# Designing a nanobody against a bacterial DUF2185 domain-containing protein

The nanobody covers a surface of the bacterial DUF2185 domain-containing protein formed by several β-strands and their neighboring loops, with a mix of aromatic, aliphatic and acidic side chains. All structures and outcomes described here are computed by a structural model, so they are plausible but untested.

Target sequence: MLRRVTKLNSERRKDDSWPFRDPPEVAVFISKKILSGEEWIYCVTHDADDGAWQFHPASGFISEDDVSIVSLRTVYQLDPSIESLVDLPLGHMAWRETQRNSWEIQKNET

Starting nanobody: QVQLVESGGGLVQAEGSLRLSCLVSGDISGPIEPGWYRQAPGKQREFVARITNFGRIKYADSVRGRFTISKDNSKKTLYLQMGSLQPEDTAVYYCRLLRYREYWGQGTQVTVSS

Modelled complex:
Amino acid sequence: MLRRVTKLNSERRKDDSWPFRDPPEVAVFISKKILSGEEWIYCVTHDADDGAWQFHPASGFISEDDVSIVSLRTVYQLDPSIESLVDLPLGHMAWRETQRNSWEIQKNET
Amino acid sequence: QVQLVESGGGLVQAEGSLRLSCLVSGDISGPIEPGWYRQAPGKQREFVARITNFGRIKYADSVRGRFTISKDNSKKTLYLQMGSLQPEDTAVYYCRLLRYREYWGQGTQVTVSS
């Protein structure tokens, strides 16, 4: 059996460990500055109206041209710390002062 | 320090229009969801409209189709274009900036007469 070219780290399937209830392919909103690494994920919203996830930078007044739509998997791969938000309820937001701080959770206006 | 300066309120006849403005000054960090709220005499303050950072817009059902919220990021100004005004729209209108730390203006009176 030819095994020397196949190093199988895959005996442990990592896909089975997807932490969110939403499928990995679900479309989410994110700043292009976060995708590029210029900014970090400061605030996450889980919208009550349509279940959308949004990932915001620390910058306040930003242009709509800064918006990108990607898969939730893409965001998770970029910043795995969002795993602590898998139970963030609809209509809530999470924010943090720095990328290393714990998330502060609060209810959005409904 | 953040300051909100509202303008554009006044007296208008039914079916008329007004445009409210909210000029924001000071240092703001973090995501903002600018919005408008209103309070009629003897009633609780109620939601009117808001914008997320990414431009998604929500309206209260009572104003949908008649009011338009917008912003100008370069001028740090939030707007509310109010059309087809009715006497029940009479209220003090407030702008608000952040969901986790509330900044409110002093309000601008809108009075709609028949």

Residues are numbered sequentially along each chain, not by an antibody scheme. Every replacement is in the binder, whose three binding loops are CDR1, CDR2 and CDR3. Each step is compared with the reference, the best design up to that point.

## Step 1: Isoleucine in place of Glu33, tyrosine in place of Phe54, glutamate in place of Tyr100

The calculation favors these replacements, one in each loop, and the variant becomes the reference. In CDR2, Tyr54 keeps most of phenylalanine's packing, against target Phe29, Ile30, Gln54, Phe55, His56, Ile62 and Val67, and adds hydrogen bonds to the backbone of target Ser31 and Phe55. Ile33 rests against target Asn108, whereas glutamate only grazes target Thr45. Position 100 stays against target Trp95, and binder Thr52 gains a hydrogen bond to target Gln54. The new hydroxyl plausibly helps, but the three effects cannot be separated.

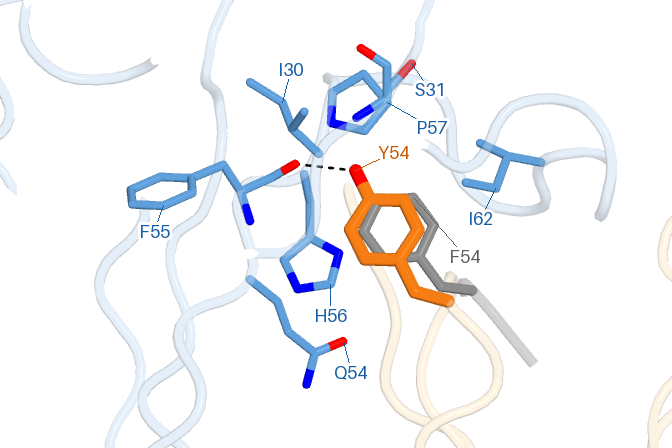
Tyrosine in place of Phe54 near target Ser31, Phe55 and His56, with the old side chain gray, the new one orange and target residues blue. The close-ups each come from a single predicted structure, whose polar contacts are dashed; the text follows the consensus of the predictions, so the two can differ.

## Step 2: Glycine in place of Tyr54

Predicted affinity is far lower with glycine, and the reference stands. The model cannot place this variant reliably. Removing the side chain probably empties the site between target Phe29, His56 and Val67, sacrificing both packing and hydrogen bonds.

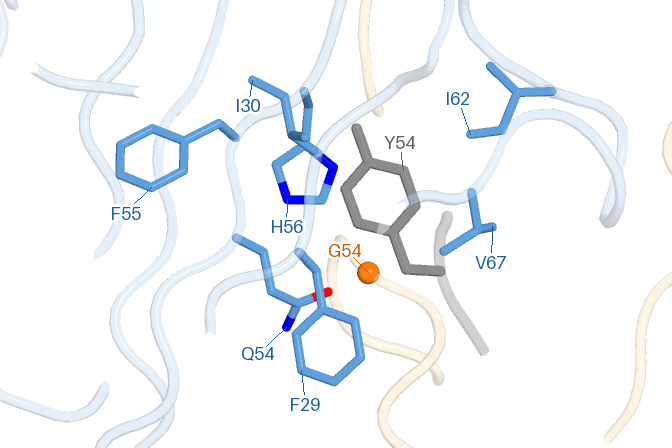
Glycine in place of Tyr54, overlaid on the earlier pose, with target Phe29, His56 and Val67.

## Step 3: Leucine in place of Ile32, phenylalanine in place of Asn53

This pair is far inferior by the score and is dropped. In the reference, Ile32 of CDR1 touches target Phe61, and Asn53 of CDR2 touches target Ile62. Altered branching or added bulk may fit poorly beside that target loop, but there is no trustworthy pose to inspect.

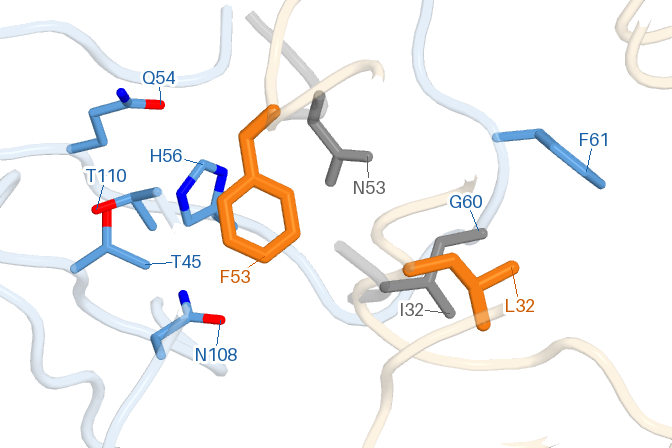
Leucine in place of Ile32 and phenylalanine in place of Asn53, with target His56, Gly60 and Phe61.

## Step 4: Valine in place of Ser29, arginine in place of Lys58, leucine in place of Glu100

The calculation disfavors the combination, so the reference is unchanged. Beforehand, Ser29 of CDR1 skims target Ala58, Lys58 of CDR2 forms salt bridges with target Asp49 and Glu109, and Glu100 of CDR3 lies against target Trp95. Arginine preserves the positive charge, but the variant's placement is uncertain and the cause unresolved.

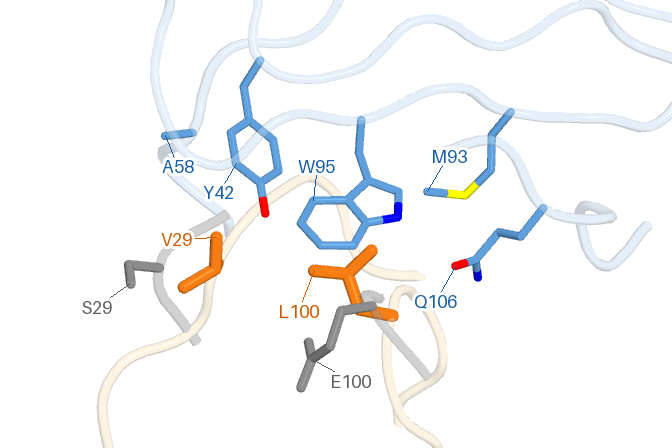
Valine in place of Ser29 and leucine in place of Glu100, with target Ala58, Met93 and Trp95.

## Step 5: Valine in place of Pro31, proline in place of Glu100

Predicted affinity is higher, and both replacements carry forward. Where glutamate meets only target Trp95, Pro100 also reaches target Tyr42 and Met93, a patch suited to its nonpolar ring. It takes over from binder Arg99 a backbone hydrogen bond to target Gln106.

CDR1 rearranges too. Position 31 leaves target Tyr42, Cys43 and His56 for Phe61, while binder Ile32 moves from that phenylalanine onto target Cys43 and His56. Either loop could account for the gain.

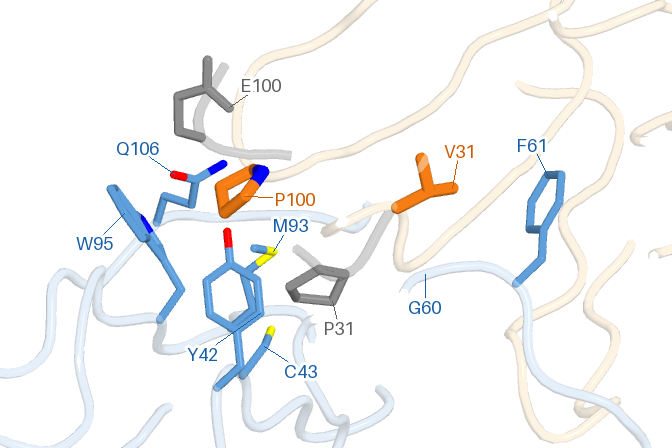
Valine in place of Pro31 and proline in place of Glu100, with target Tyr42, Phe61, Met93 and Trp95.

## Step 6: Proline in place of Arg99

A second CDR3 proline is superior by the score and joins the reference. Arginine has no stable target contact, whereas Pro99 lies against target Tyr42, Met93 and Trp95. The ring probably covers this hydrophobic patch while stiffening the loop. In the binder's framework, Phe47 gains contact with target Glu109 and Thr110, and Tyr37 bonds to the latter's backbone, although binder Lys58 loses its salt bridge to Glu109.

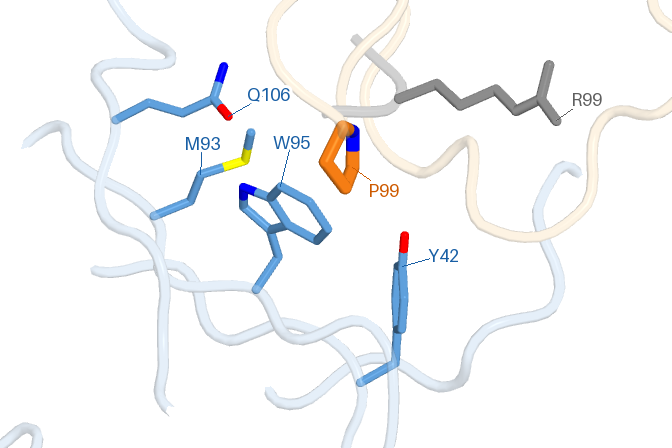
Proline in place of Arg99, with target Tyr42, Met93 and Trp95.

## Step 7: Valine in place of Ile32

The shorter CDR1 side chain is favored by the calculation and is kept. Valine retains contact with target Tyr42, Cys43 and His56 but gives up Ala58, and binder Tyr37 and Asn53 lose hydrogen bonds to the target backbone. These losses do not explain the gain; valine may simply fit with less strain.

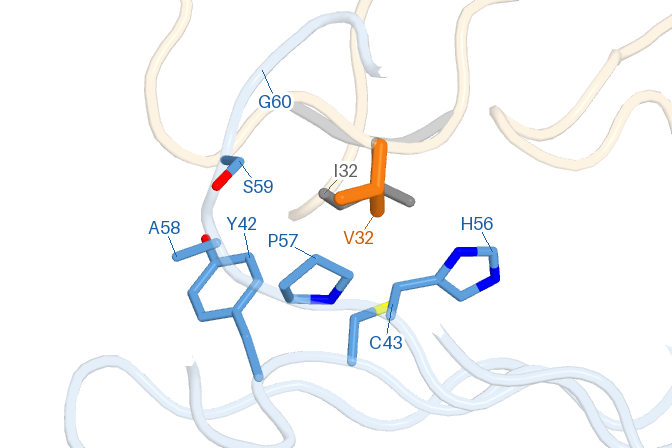
Valine in place of Ile32, with target Tyr42, Cys43, His56 and Ala58.

## Step 8: Phenylalanine in place of both Asn53 and Tyr54

Predicted affinity is much lower, and neither CDR2 replacement is retained. Position 53 shifts from target Ile62 to Gly60, Ser63, Glu64 and Asp65, polar surroundings that seem ill suited to a phenyl ring. Binder Phe54 stays in its site but lacks the hydroxyl that bonds to the target backbone. The salt bridge from binder Arg50 to target Asp47 also disappears. Either replacement may contribute.

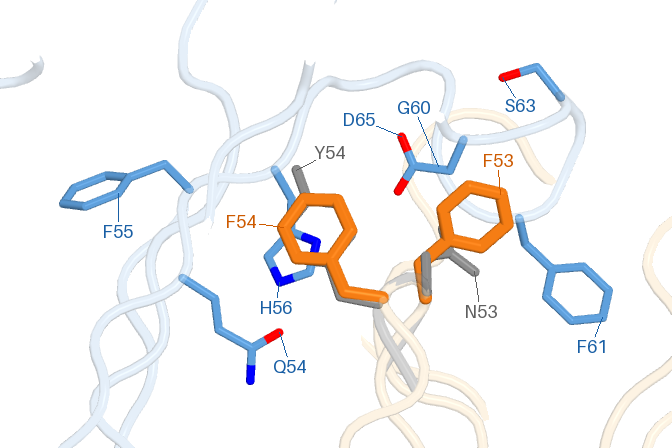
Phenylalanine in place of Asn53 and Tyr54, with target Phe55, His56, Ser63 and Asp65.

## Step 9: Arginine in place of Gly30, valine in place of Tyr54, histidine in place of Leu98

The calculation strongly disfavors this set, leaving the reference as it is. Val54 loses tyrosine's hydrogen bonds and no longer reaches target Ile30, Ser31, Phe55 or Ile62. In CDR3, His98 keeps target Met93 but loses Asn108. In CDR1, Arg30 preserves the backbone pairing with target Ala58 and trades a hydrogen bond to target Tyr42 for one to target Glu97. An underfilled site at position 54 is a likely contributor, though it is not isolated.

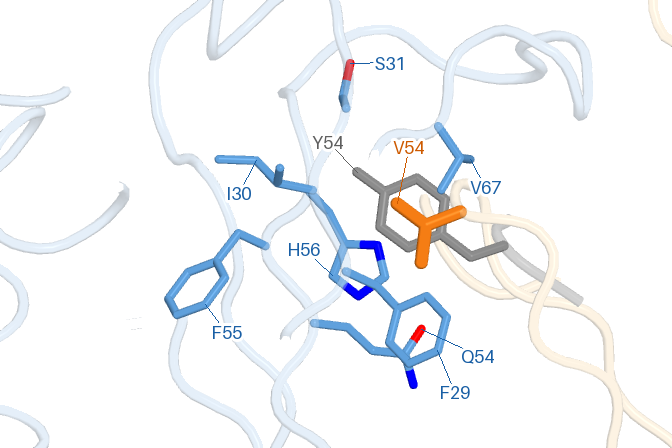
Valine in place of Tyr54, with target Phe29, Gln54, His56 and Val67.

## Step 10: Leucine in place of Pro34

Leucine at the end of CDR1 is inferior by the score, so proline stays. Leucine reaches target Phe61, whereas proline makes no lasting target contact, and binder Arg50 loses its packing against target Glu109. Proline may matter through the shape it gives the loop, which an extra contact need not repay.

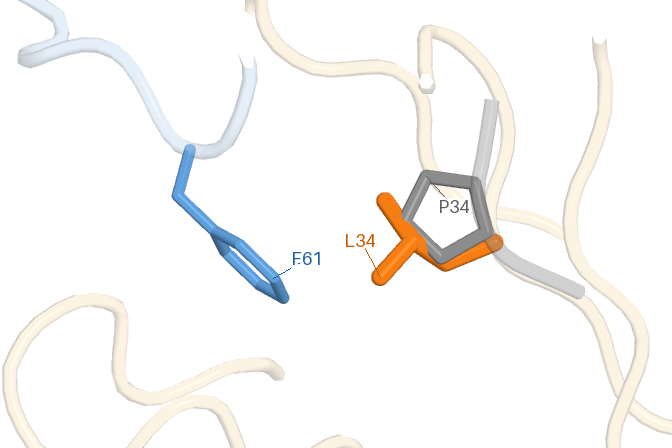
Leucine in place of Pro34, with target Phe61.

## Step 11: Serine in place of Gly30, phenylalanine in place of Tyr54, tyrosine in place of Pro100

With these three, predicted affinity is lower, and the reference holds. Ser30 touches target Tyr42 but lacks glycine's backbone hydrogen bonds to it and to target Ala58. Phe54 keeps tyrosine's packing without its hydrogen bonds. Tyr100 fails to maintain proline's contact with target Trp95. Each loop loses something, so no single replacement can be blamed.

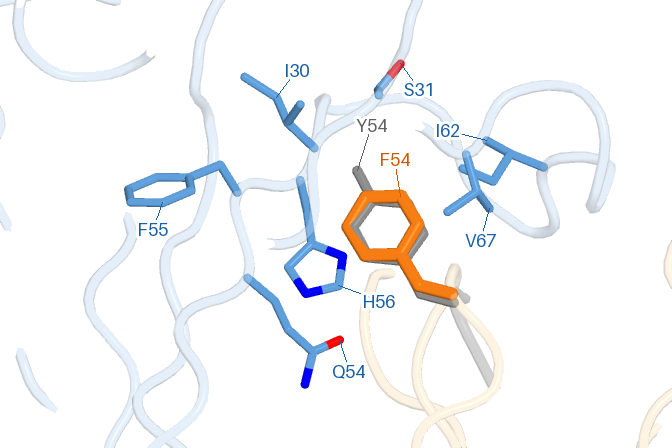
Phenylalanine in place of Tyr54, with target Ser31, Phe55 and His56.

## Step 12: Valine in place of Ile28

This CDR1 replacement is disfavored by the calculation and is set aside. Isoleucine sits against target Phe61, while valine only brushes that ring and target Gly60. One carbon shorter, it seems to lack the reach, even though binder Val31 now touches the ring.

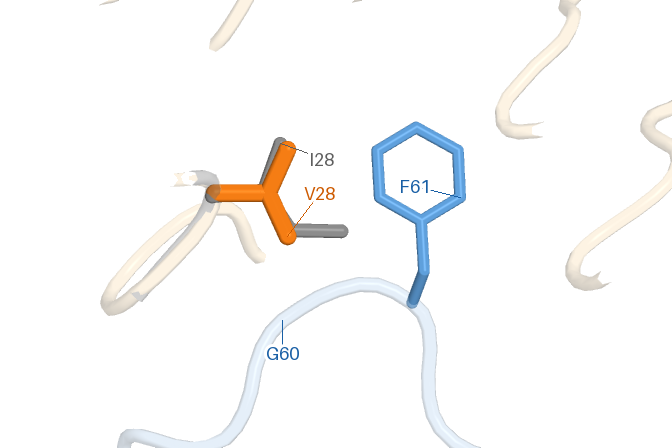
Valine in place of Ile28, with target Gly60 and Phe61.

## Step 13: Methionine in place of Pro99

By the score, methionine is far inferior, and Pro99 remains. The flexible side chain finds no steady partner, giving up target Tyr42, Met93 and Trp95. Binder Pro100 picks up target Tyr42, but binder Val32 loses it. Hydrophobicity alone appears insufficient here without proline's compact shape and restricted backbone.

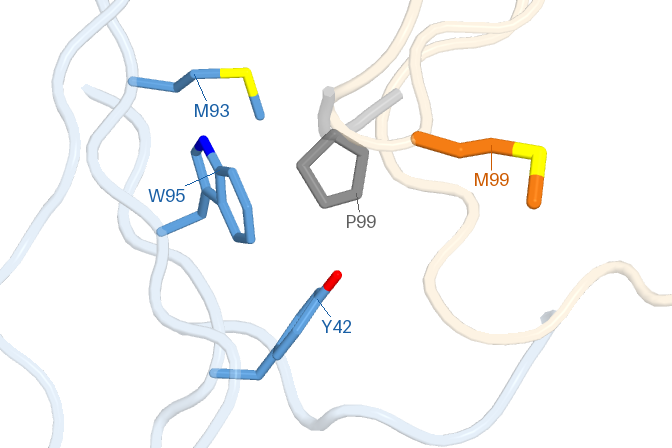
Methionine in place of Pro99, with target Tyr42, Met93 and Trp95.

## Step 14: Glycine in place of Arg101

Predicted affinity is higher with glycine at this CDR3 position, making it the new reference. Arginine's salt bridge to target Glu97 disappears, and glycine only grazes target Gln106. Binder Val32 gains target Ala58, while binder Ile33 loses target Asn108. The contacts offer no clear explanation, though glycine may ease the turn after two prolines.

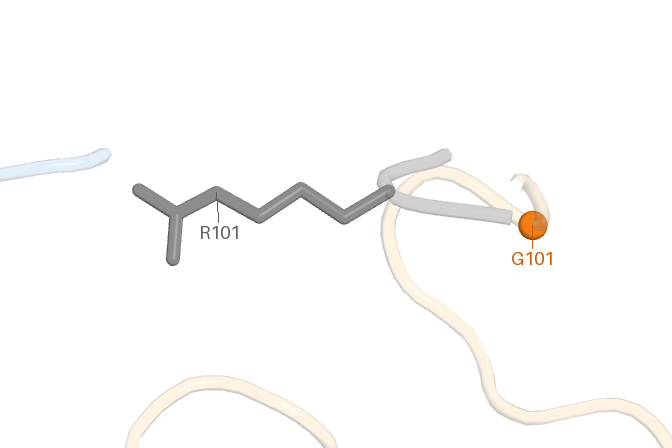
Glycine in place of Arg101, with the old binder overlaid on the new pose and no target residue near enough to draw.

## Step 15: Asparagine in place of Thr52

The calculation strongly disfavors asparagine here in CDR2, and threonine is retained. Both form a hydrogen bond to target Gln54, but only threonine also nestles against it. In CDR1, Gly30 and Val31 lose their backbone pairing with target Ala58 and Gly60, suggesting that a local misfit disturbs the neighboring loop.

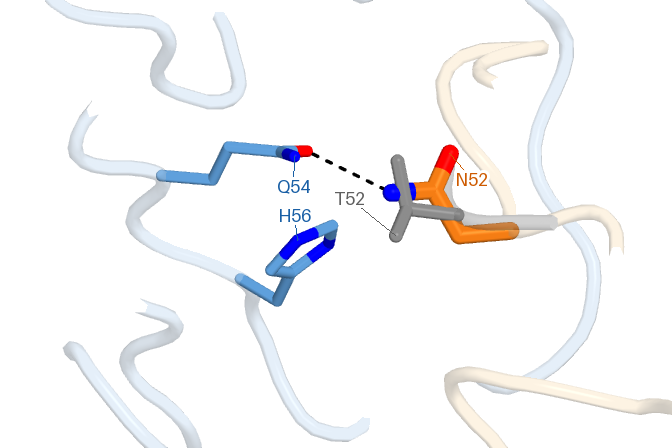
Asparagine in place of Thr52, with target Gln54 and His56.

## Step 16: Tryptophan in place of Ser29, histidine in place of Val32

Predicted affinity is far lower, and this CDR1 pair is discarded. Trp29, like serine, hardly meets the target. His32 loses valine's contacts with target Tyr42, Cys43, His56, Ala58 and Ser59, and backbone hydrogen bonds to target Tyr42 and Gly60 also go. A larger, polar ring probably suits this site poorly, although tryptophan may share responsibility.

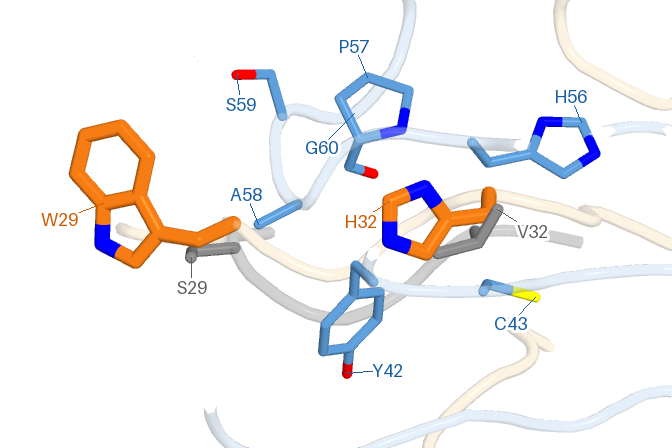
Tryptophan in place of Ser29 and histidine in place of Val32, with target Tyr42, Cys43, His56 and Ala58.

## Step 17: Glutamine in place of Ile28

Glutamine is inferior by the score and is not adopted. It only skims target Ala58, Gly60 and Phe61, and hydrogen bonds from binder Val31 to target Gly60 and binder Asn53 to target His56 are lost. Together with the valine result, this suggests that covering Phe61 takes both length and nonpolar character.

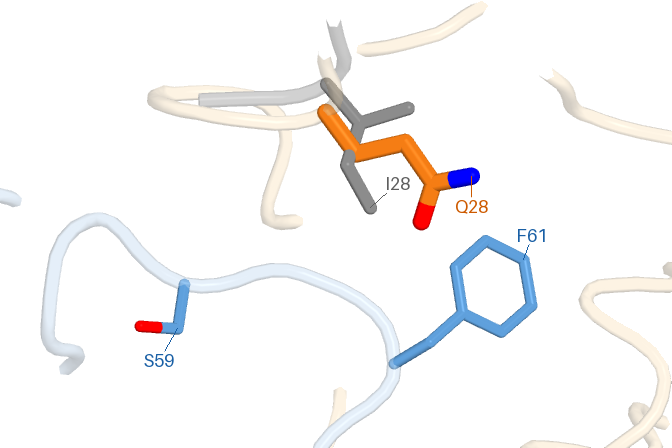
Glutamine in place of Ile28, with target Ser59 and Phe61.

## The resulting design

The best design is the reference from step 14, with far higher predicted affinity than the start. It carries Val31, Val32, Ile33, Tyr54, Pro99, Pro100 and Gly101, and its interface is modelled with confidence.

Final sequence: QVQLVESGGGLVQAEGSLRLSCLVSGDISGVVIPGWYRQAPGKQREFVARITNYGRIKYADSVRGRFTISKDNSKKTLYLQMGSLQPEDTAVYYCRLLPPGEYWGQGTQVTVSS

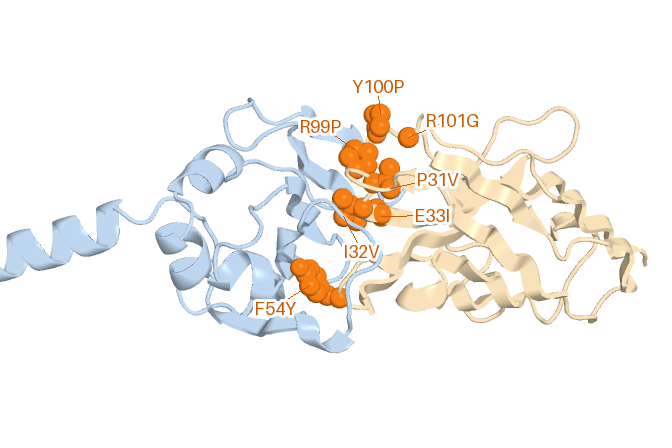
The whole final complex, with the target pale blue, the binder pale orange and side chains that differ from the start as orange spheres.

## What this target wants from a binder

In CDR2, the predictions favor an aromatic ring at position 54, filling the site around target Phe29, His56 and Val67. Tyrosine also bonds to the target backbone, although its advantage over phenylalanine is never isolated. Small, polar Thr52 and Asn53 sit alongside, while Arg50, Arg56 and Lys58 complement the target's acidic Asp47, Asp49, Asp50 and Glu109.

In CDR1, they favor isoleucine at 28 against target Phe61, compact valine at 32 against target Tyr42, Cys43 and His56, and proline at 34. Binder Gly30 and Val31 pair with the target backbone, and framework residues help enclose Phe61. In CDR3, they favor Pro99 on target Tyr42, Met93 and Trp95, followed by proline and glycine.

The predictions argue against removing the ring at binder position 54, shortening Ile28 or making it polar, and placing asparagine at 52, leucine at 34 or a long, flexible side chain at 99. Histidine at 32 and phenylalanine at 53 also look unfavorable, though that evidence comes only from combined replacements.